Side-chain preferences of a minibinder against a staphylococcal methyltransferase

The starting design was a 65-residue minibinder that lay with its third helix across helical and loop residues of the target, methylated-DNA--[protein]-cysteine S-methyltransferase from Staphylococcus. All structures and outcomes described here were computed, and none was measured at the bench.

Target sequence: MQKLYAAKIQFNDVFLKVYATQRGLSFISTIDSDEILSQTIHEEVNIEENEAYLTTYLQELRQYFNGTRQVFEFAIDMDYQYTEFQRQVWTQLLKIPYGETRTYSEIATAIGRPKAIRAVATAIAKNPLLIVIPCHRVIGKDGQLRGYRGGEAMKERLLTIEKGQK

Starting design: SLVGELERIDARVDAARSQDEAEALLREARRAMRDQGGAHNIDAKQMFQVVKFNFQIRMRRLRHQ

A model of the two together, with the target as the first chain:
């Protein structure tokens, strides 16, 4: 049974639940995410609601939503199952600069699998760390959002924050 | 460049064969950040986050060998 500490955070219409282990940030999803978490890690979890334990993670997220932070510095600890393909995709997402976007095809090419666009989209949809692994920065070649685990409105909101509110 | 050095360290983290080797590589990345003004270089901070991400993944895999 894995021990996780959790807290909720809200910015306007964006509602998140944040989970961490003793080693670092483990999962971020929408507010009703305990079931999604159990399905993601495929094991029984012991969740303790503890905002004080998560202070560093919540503070950096507040800075991101305020537009004053572009890069997260806290540790990440995804101590659960994922494929090497998923890791490769998520690593490429982490390389997309703040305020920039890439196409799904560009991600597929970057991991050396240019024909695997559908599989790339699936791995992006399974991103365990919304915002922090920036899957919102991947869009369709004609500018289409193409979905987002937190909803397309949230994806558009995150992209708007990163453009600096002009 | 600092970003290029961090990219090379990241590739070596991915290939590390022991926890000691992976930890030494992370220390090398921290030294590069400290010695080359990494705190003031947004591109280096981003690449350093990639190094830390892959370091944790590699450490997990080495624990489960």
């Amino acid at each position: 049974m894995q021990k996780l500490y959790a807290a909720k955070i809200q910015f306007n219409d964006v509602f998140l639940k944040v989970y961490a282990t003793q080693r670092g940030l483990s999962f971020i999803s929408t507010i009703d995410s305990d079931e999604i978490l159990s399905q993601t890690i495929h094991e029984e979890v012991n969740i303790e609601e503890n905002e004080a334990y998560l202070t560093t993670y919540l503070q950096e997220l507040r800075q991101y939503f305020n537009g004053t932070r572009q890069v997260f510095e806290f540790a990440i600890d995804m101590d659960y199952q994922y494929t090497e393909f998923q890791r490769q995709v998520w690593t490429q997402l982490l390389k997309i600069p703040y305020g920039e976007t890439r196409t799904y095809s560009e991600i597929a090419t970057a991991i050396g699998r240019p024909k695997a666009i559908r599989a790339v989209a699936t791995a992006i949809a399974k991103n365990p760390l919304l915002i922090v692994i920036p899957c919102h920065r991947v869009i369709g070649k004609d500018g289409q959002l193409r979905g987002y685990r937190g909803g397309e409105a949230m994806k558009e909101r995150l992209l708007t924050i990163e453009k600096g509110q002009k | 460049s600092l970003v290029g050095e961090l990219e090379r360290i990241d590739a070596r983290v991915d290939a590390a064969r022991s926890q000691d080797e992976a930890e030494a590589l992370l220390r090398e990345a921290r030294r590069a950040m400290r010695d080359q003004g990494g705190a003031h270089n947004i591109d280096a901070k981003q690449m350093f986050q990639v190094v830390k991400f892959n370091f944790q993944i590699r450490m997990r895999r080495l624990r489960h060998q």

Midway along that helix, the binder's Phe53 rested against the target's Ile76, Met78, Leu94 and Ile133. On one side, binder residues Gln46, Gln49 and Lys52 hydrogen-bonded to the target's backbone. On the other, Arg60, Arg61 and the first helix's Asp14 formed salt bridges with target residues Asp79, Glu84 and Arg87, respectively. Each round made one mutation in the template, the best design so far, and was judged against it.

The first round put isoleucine in place of the binder's Phe53, and predicted affinity decreased sharply. Isoleucine still touched the target's Ile76 and Leu94 but lost Met78 and Ile133, suggesting that a short, branched side chain could not span this hydrophobic patch.

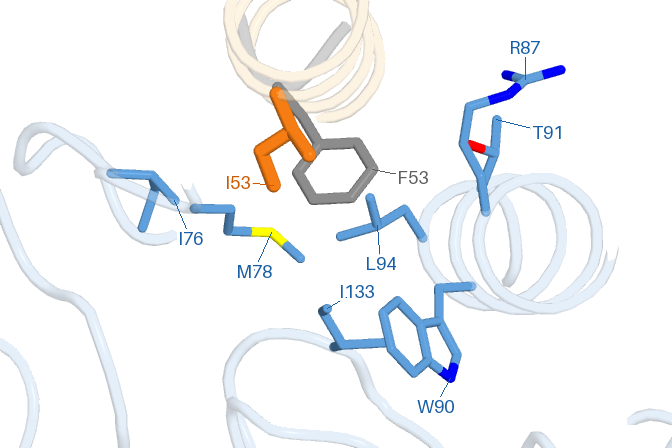
Isoleucine (orange) in place of Phe53 (gray), with target residues in blue, including Ile76, Met78, Leu94 and Ile133. Throughout, dashed lines are the polar contacts of just the one model drawn; the text counts only contacts that most of the models share.

Methionine in place of Phe53 also scored below the template. It kept the target's Met78 and Leu94 but exchanged Ile76 and Ile133 for Trp90 and Thr91. A flexible chain apparently found other neighbours without reproducing the fit of the ring.

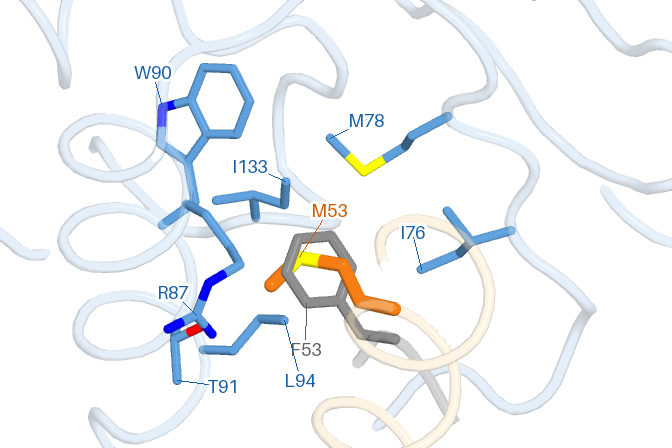
Methionine in place of Phe53, with target residues Met78, Trp90, Thr91 and Leu94.

With phenylalanine in place of Gln46, the modelled interaction became much weaker. Glutamine had hydrogen-bonded to the backbone of the target's Leu94, Lys95 and Ile96, whereas the ring, which has no polar group, lay against Val71, Pro97 and Tyr98. The added nonpolar contact seemed a poor substitute for those bonds.

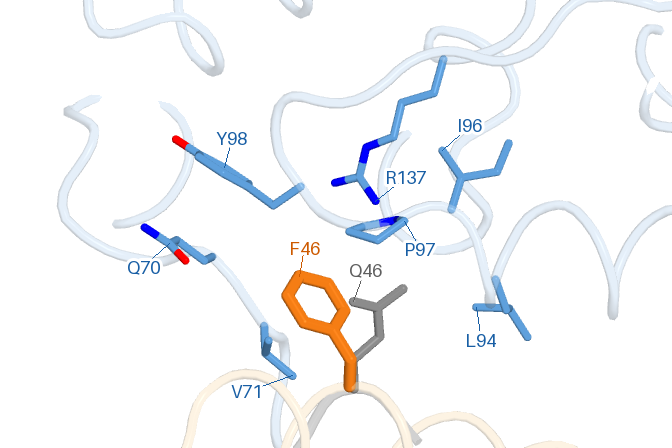
Phenylalanine in place of Gln46, with target residues Val71, Leu94, Ile96, Pro97 and Tyr98.

Histidine in place of Phe53 was predicted to diminish binding greatly. Contact with the target's Met78 and Leu94 survived, but Ile76 and Ile133 were lost. Although aromatic, histidine is smaller and more polar than phenylalanine, which probably suited it poorly to this patch.

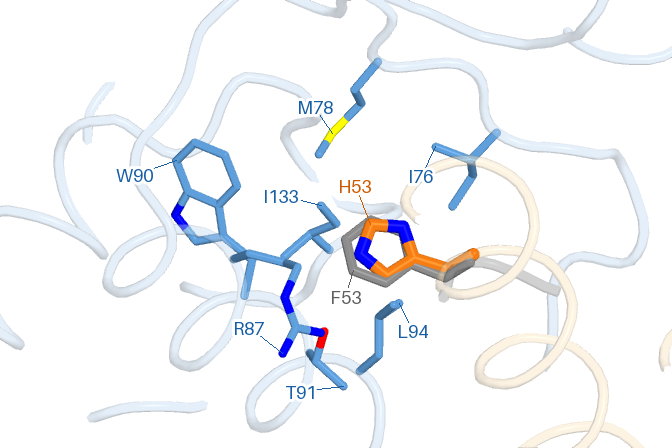
Histidine in place of Phe53, among target residues Ile76, Met78, Leu94 and Ile133.

Glutamate in place of Arg61 left predicted affinity about the same. Arginine had paired with the target's Glu84 while lying near the positive Arg87; glutamate lost both interactions and faced a like charge in Glu84. The original attraction and repulsion may have largely cancelled, and the template kept Arg61.

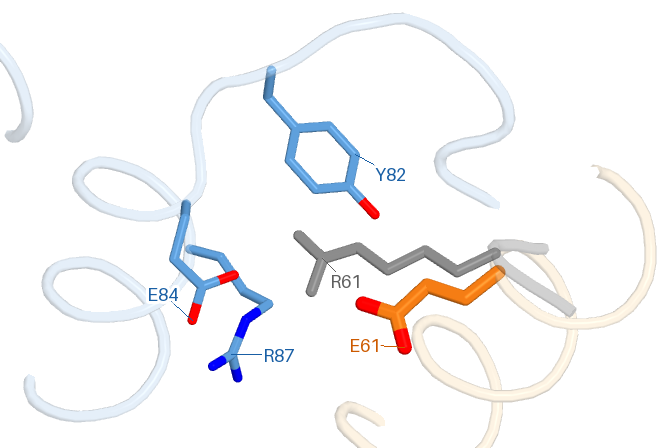
Glutamate in place of Arg61, near target residues Tyr82, Glu84 and Arg87.

The next round put isoleucine in place of Gln49, and the modelled interaction weakened. Hydrogen bonds to the backbone of the target's Phe72 and Phe74 gave way to simple packing against Phe72. The cost could have come from the lost bonds or from fitting isoleucine's shape beside the loop.

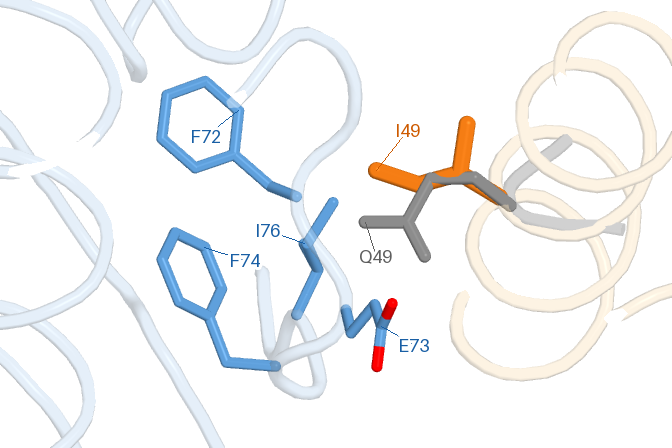
Isoleucine in place of Gln49, beside target residues Phe72, Glu73 and Phe74.

Aspartate in place of Gln49 scored far below the template. The binder could not be placed reliably, so there were no new contacts to compare with glutamine's backbone bonds. A negative charge near backbone carbonyls and the target's Glu73 might be unfavorable, but this remained conjecture.

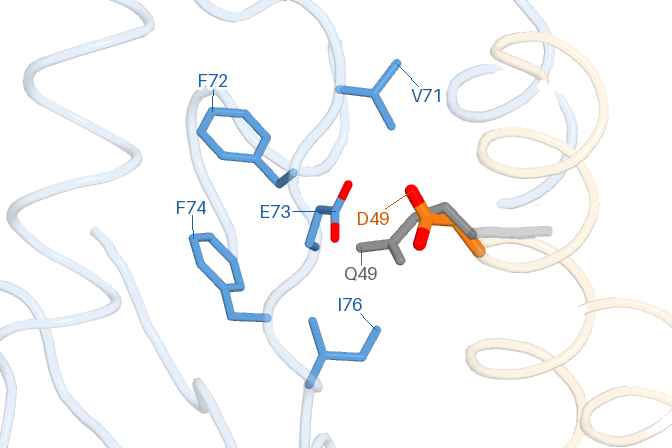
Aspartate in place of Gln49, with target residues Phe72, Glu73 and Phe74.

Tryptophan in place of Arg61 made little difference to predicted binding and was not retained. The salt bridge to the target's Glu84 disappeared and the ring found no lasting partner, although the binder's Gln56 gained contacts with target residues Ile76 and Met78. Tolerance of two such different replacements suggested that position 61 contributed little.

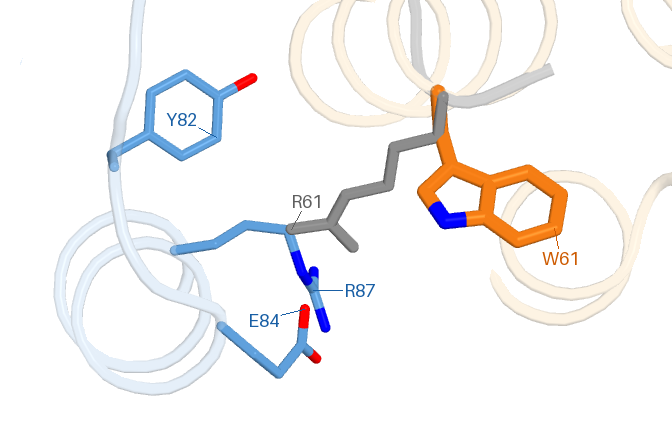
Tryptophan in place of Arg61, near target residues Tyr82, Glu84 and Arg87.

With serine in place of Asn54, the design scored about level with the template, which stayed as it was. Serine gave up the hydrogen bonds to the target's Arg87 and Thr91, while the binder's Phe53 gained contact with Thr91. Those bonds appeared dispensable, perhaps because water could replace them.

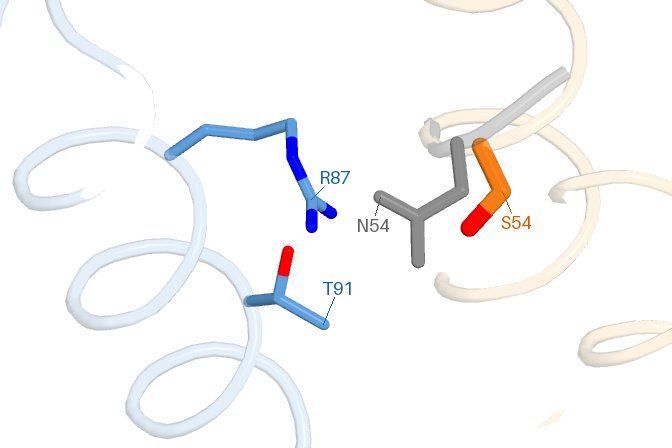
Serine in place of Asn54, with target residues Arg87 and Thr91.

Tyrosine in place of Phe53 decreased predicted affinity. The ring touched the target's Met78, Thr91 and Leu94 but no longer Ile76 or Ile133, and the binder's Asn54 lost its bond to Thr91. The added hydroxyl was presumably hard to accommodate among nonpolar side chains.

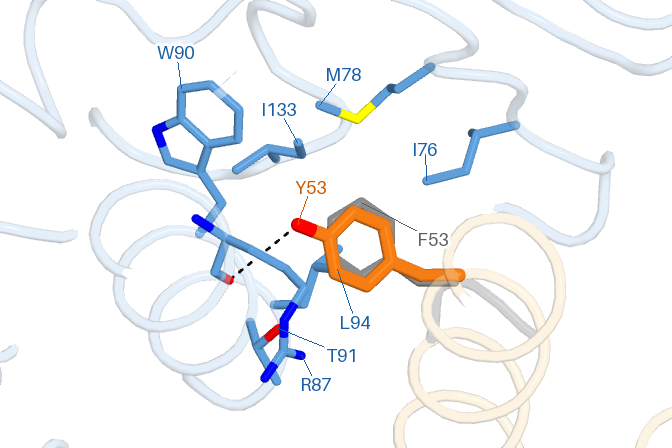
Tyrosine in place of Phe53, among target residues Met78, Thr91, Leu94 and Ile133.

Threonine in place of Lys45 left the modelled interaction about as strong as before and was not carried forward. It preserved contact with the target's Val71 but lost the salt bridge to Glu73. The binder's Arg30 and Lys52 formed new bonds to the backbone of that loop, which may have compensated.

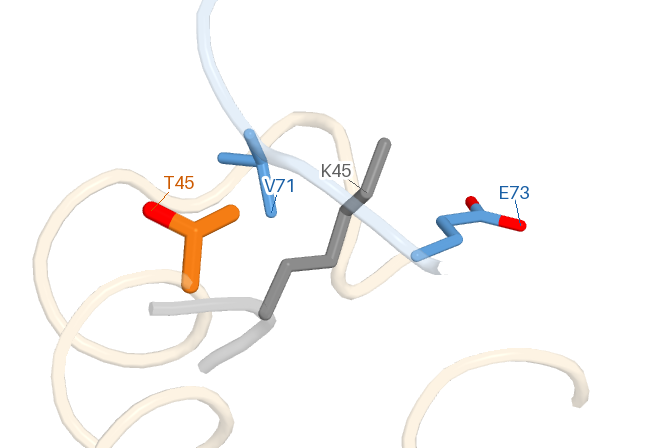
Threonine in place of Lys45, beside target residues Val71 and Glu73.

Valine in place of Asp14 was predicted to boost binding. Aspartate had formed a salt bridge with the target's Arg87, but close to the negative Glu84. Valine instead lay against Arg87, and the binder's Phe53 gained contact with the target's Trp90. Nonpolar packing and relief from repulsion plausibly outweighed the lost charge pair. This variant became the template.

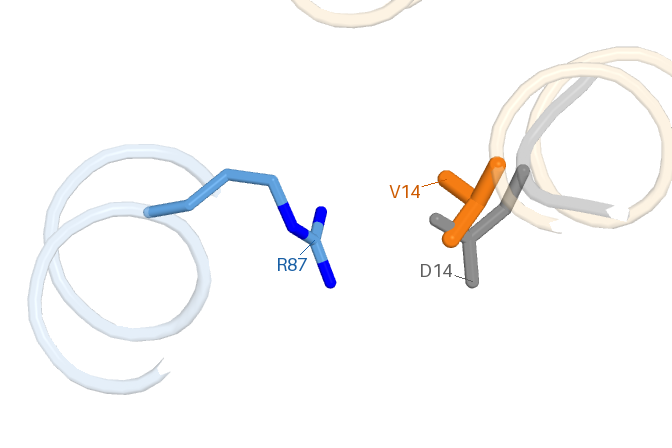
Valine in place of Asp14, with target residue Arg87.

On that template, tryptophan in place of Val50 made the modelled interaction far weaker. Valine had rested on the target's Leu94 and Lys95, whereas tryptophan reached Met78, Trp90, Thr91, Leu94 and Ile133, largely the patch used by the binder's Phe53. The binder shifted, and its Gln46 lost backbone bonds to Lys95 and Ile96. The large ring seemed to win its contacts by disrupting the surrounding fit.

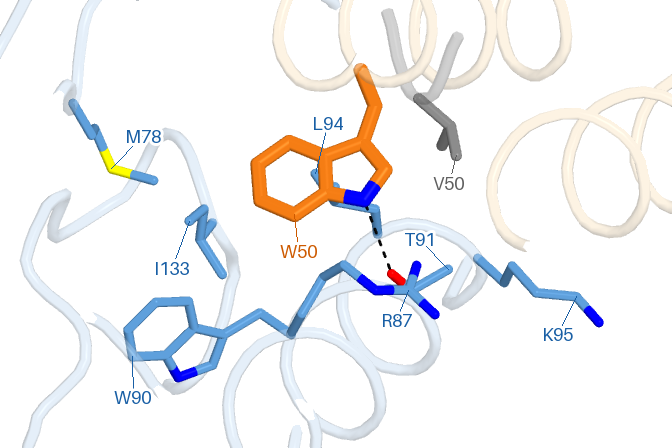
Tryptophan in place of Val50, with target residues Met78, Trp90, Thr91, Leu94 and Lys95.

Tyrosine in place of Asn54 brought a large decrease in predicted affinity. It leaned on the target's Arg87 without asparagine's hydrogen bonds, and the binder's Gln46 and Gln49 lost backbone bonds to target residues Leu94 and Phe74. Since serine had been tolerated, crowding was a likelier cause than the loss of asparagine's own bonds.

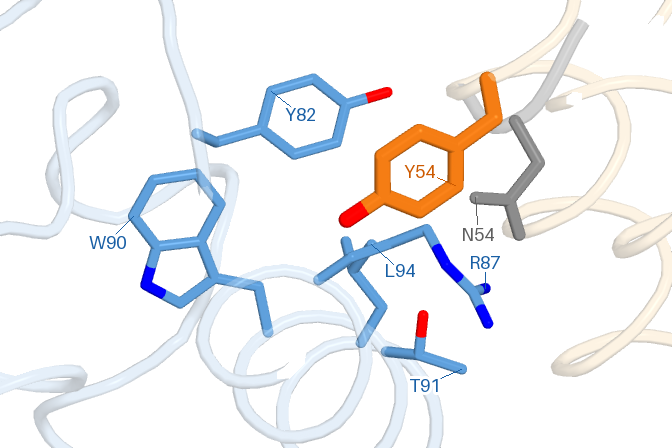
Tyrosine in place of Asn54, with target residues Tyr82, Arg87, Thr91 and Leu94.

Valine in place of Gln49 scored on a par with the template and was not kept. Glutamine here bonded only to the backbone of the target's Phe74, and valine merely grazed Val71, Phe72 and Leu94. The bond thus seemed unnecessary. Valine may have fitted more easily than isoleucine, although the two were tried on different templates.

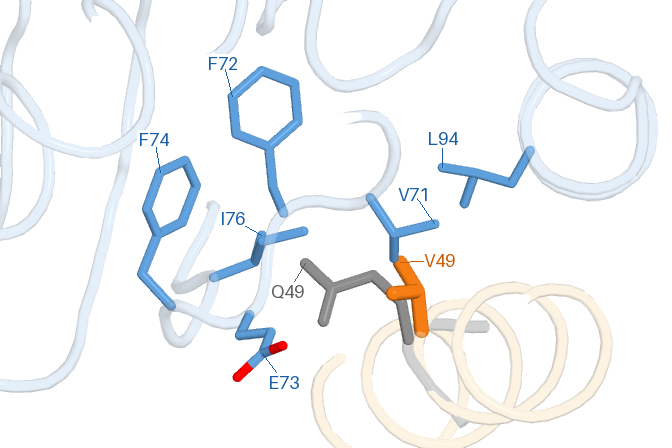
Valine in place of Gln49, near target residues Val71, Phe72, Phe74 and Leu94.

With tyrosine in place of Arg60, predicted affinity increased. Arginine had lain along the target's Asp79 and Tyr80, with a salt bridge to the former and a backbone bond to the latter. Tyrosine lost both polar links but extended the packing to Gln81, while the binder's Gln49 regained its bond to the target's Phe72. A broad, rigid ring may have covered the Asp79 loop better than a flexible charged chain. Tyr60 joined Val14 in the template.

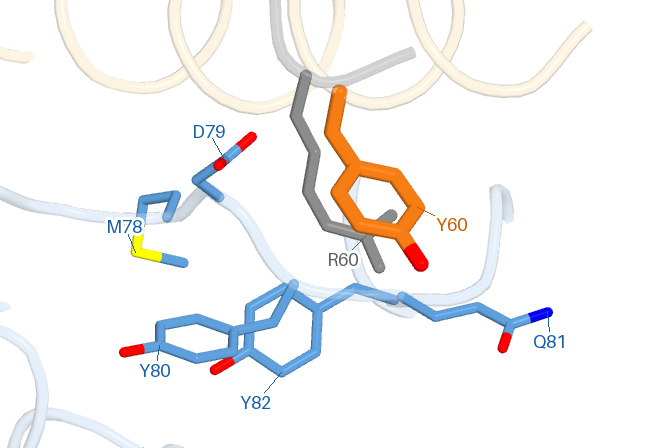
Tyrosine in place of Arg60, beside target residues Asp79, Tyr80 and Gln81.

Valine in place of Gln49, tried on the updated template, again left predicted binding essentially unchanged. This time the backbone bond given up was to the target's Phe72, and valine made the same glancing contacts as before. This supported the view that a hydrogen bond here was optional, and Gln49 stayed.

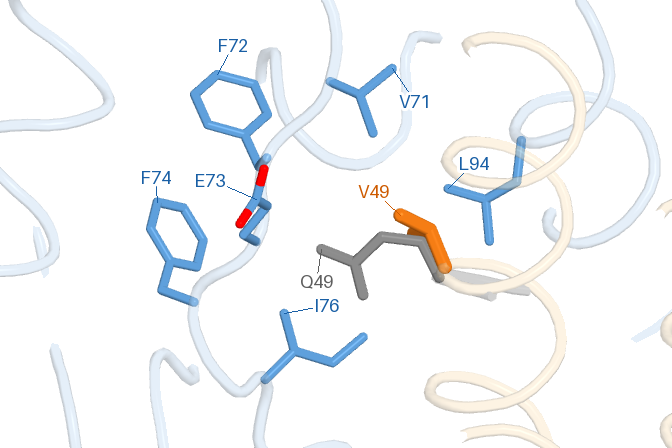
Valine in place of Gln49, with target residues Val71, Phe72 and Leu94.

The best design overall carried valine in place of Asp14 and tyrosine in place of Arg60. It scored far above the starting design, and its interface was predicted with confidence.

Final design: SLVGELERIDARVVAARSQDEAEALLREARRAMRDQGGAHNIDAKQMFQVVKFNFQIRMYRLRHQ

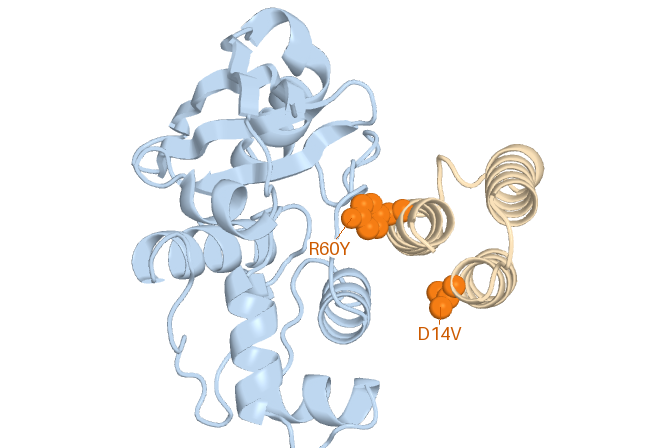
The final complex, with the target in pale blue, the binder in pale orange and its Val14 and Tyr60 side chains as orange spheres.

Taken together, the predictions favored a binder helix anchored by phenylalanine at position 53, on the target patch formed by Ile76, Met78, Leu94 and Ile133. Smaller, more flexible or more polar replacements all scored lower, and all lost Ile133. Alongside that anchor they favored glutamine at 46, bonding to the target's backbone, and compact residues at 50 and 54, where large aromatic rings were best avoided.

Toward the edges, uncharged packing was preferred to the original salt bridges, with valine at 14 against the target's Arg87 and tyrosine at 60 along Asp79 to Gln81. Binder positions 45 and 61 tolerated the loss of their positive charges. Position 49 accepted glutamine or valine, but the predictions disfavored isoleucine there and, more strongly, aspartate.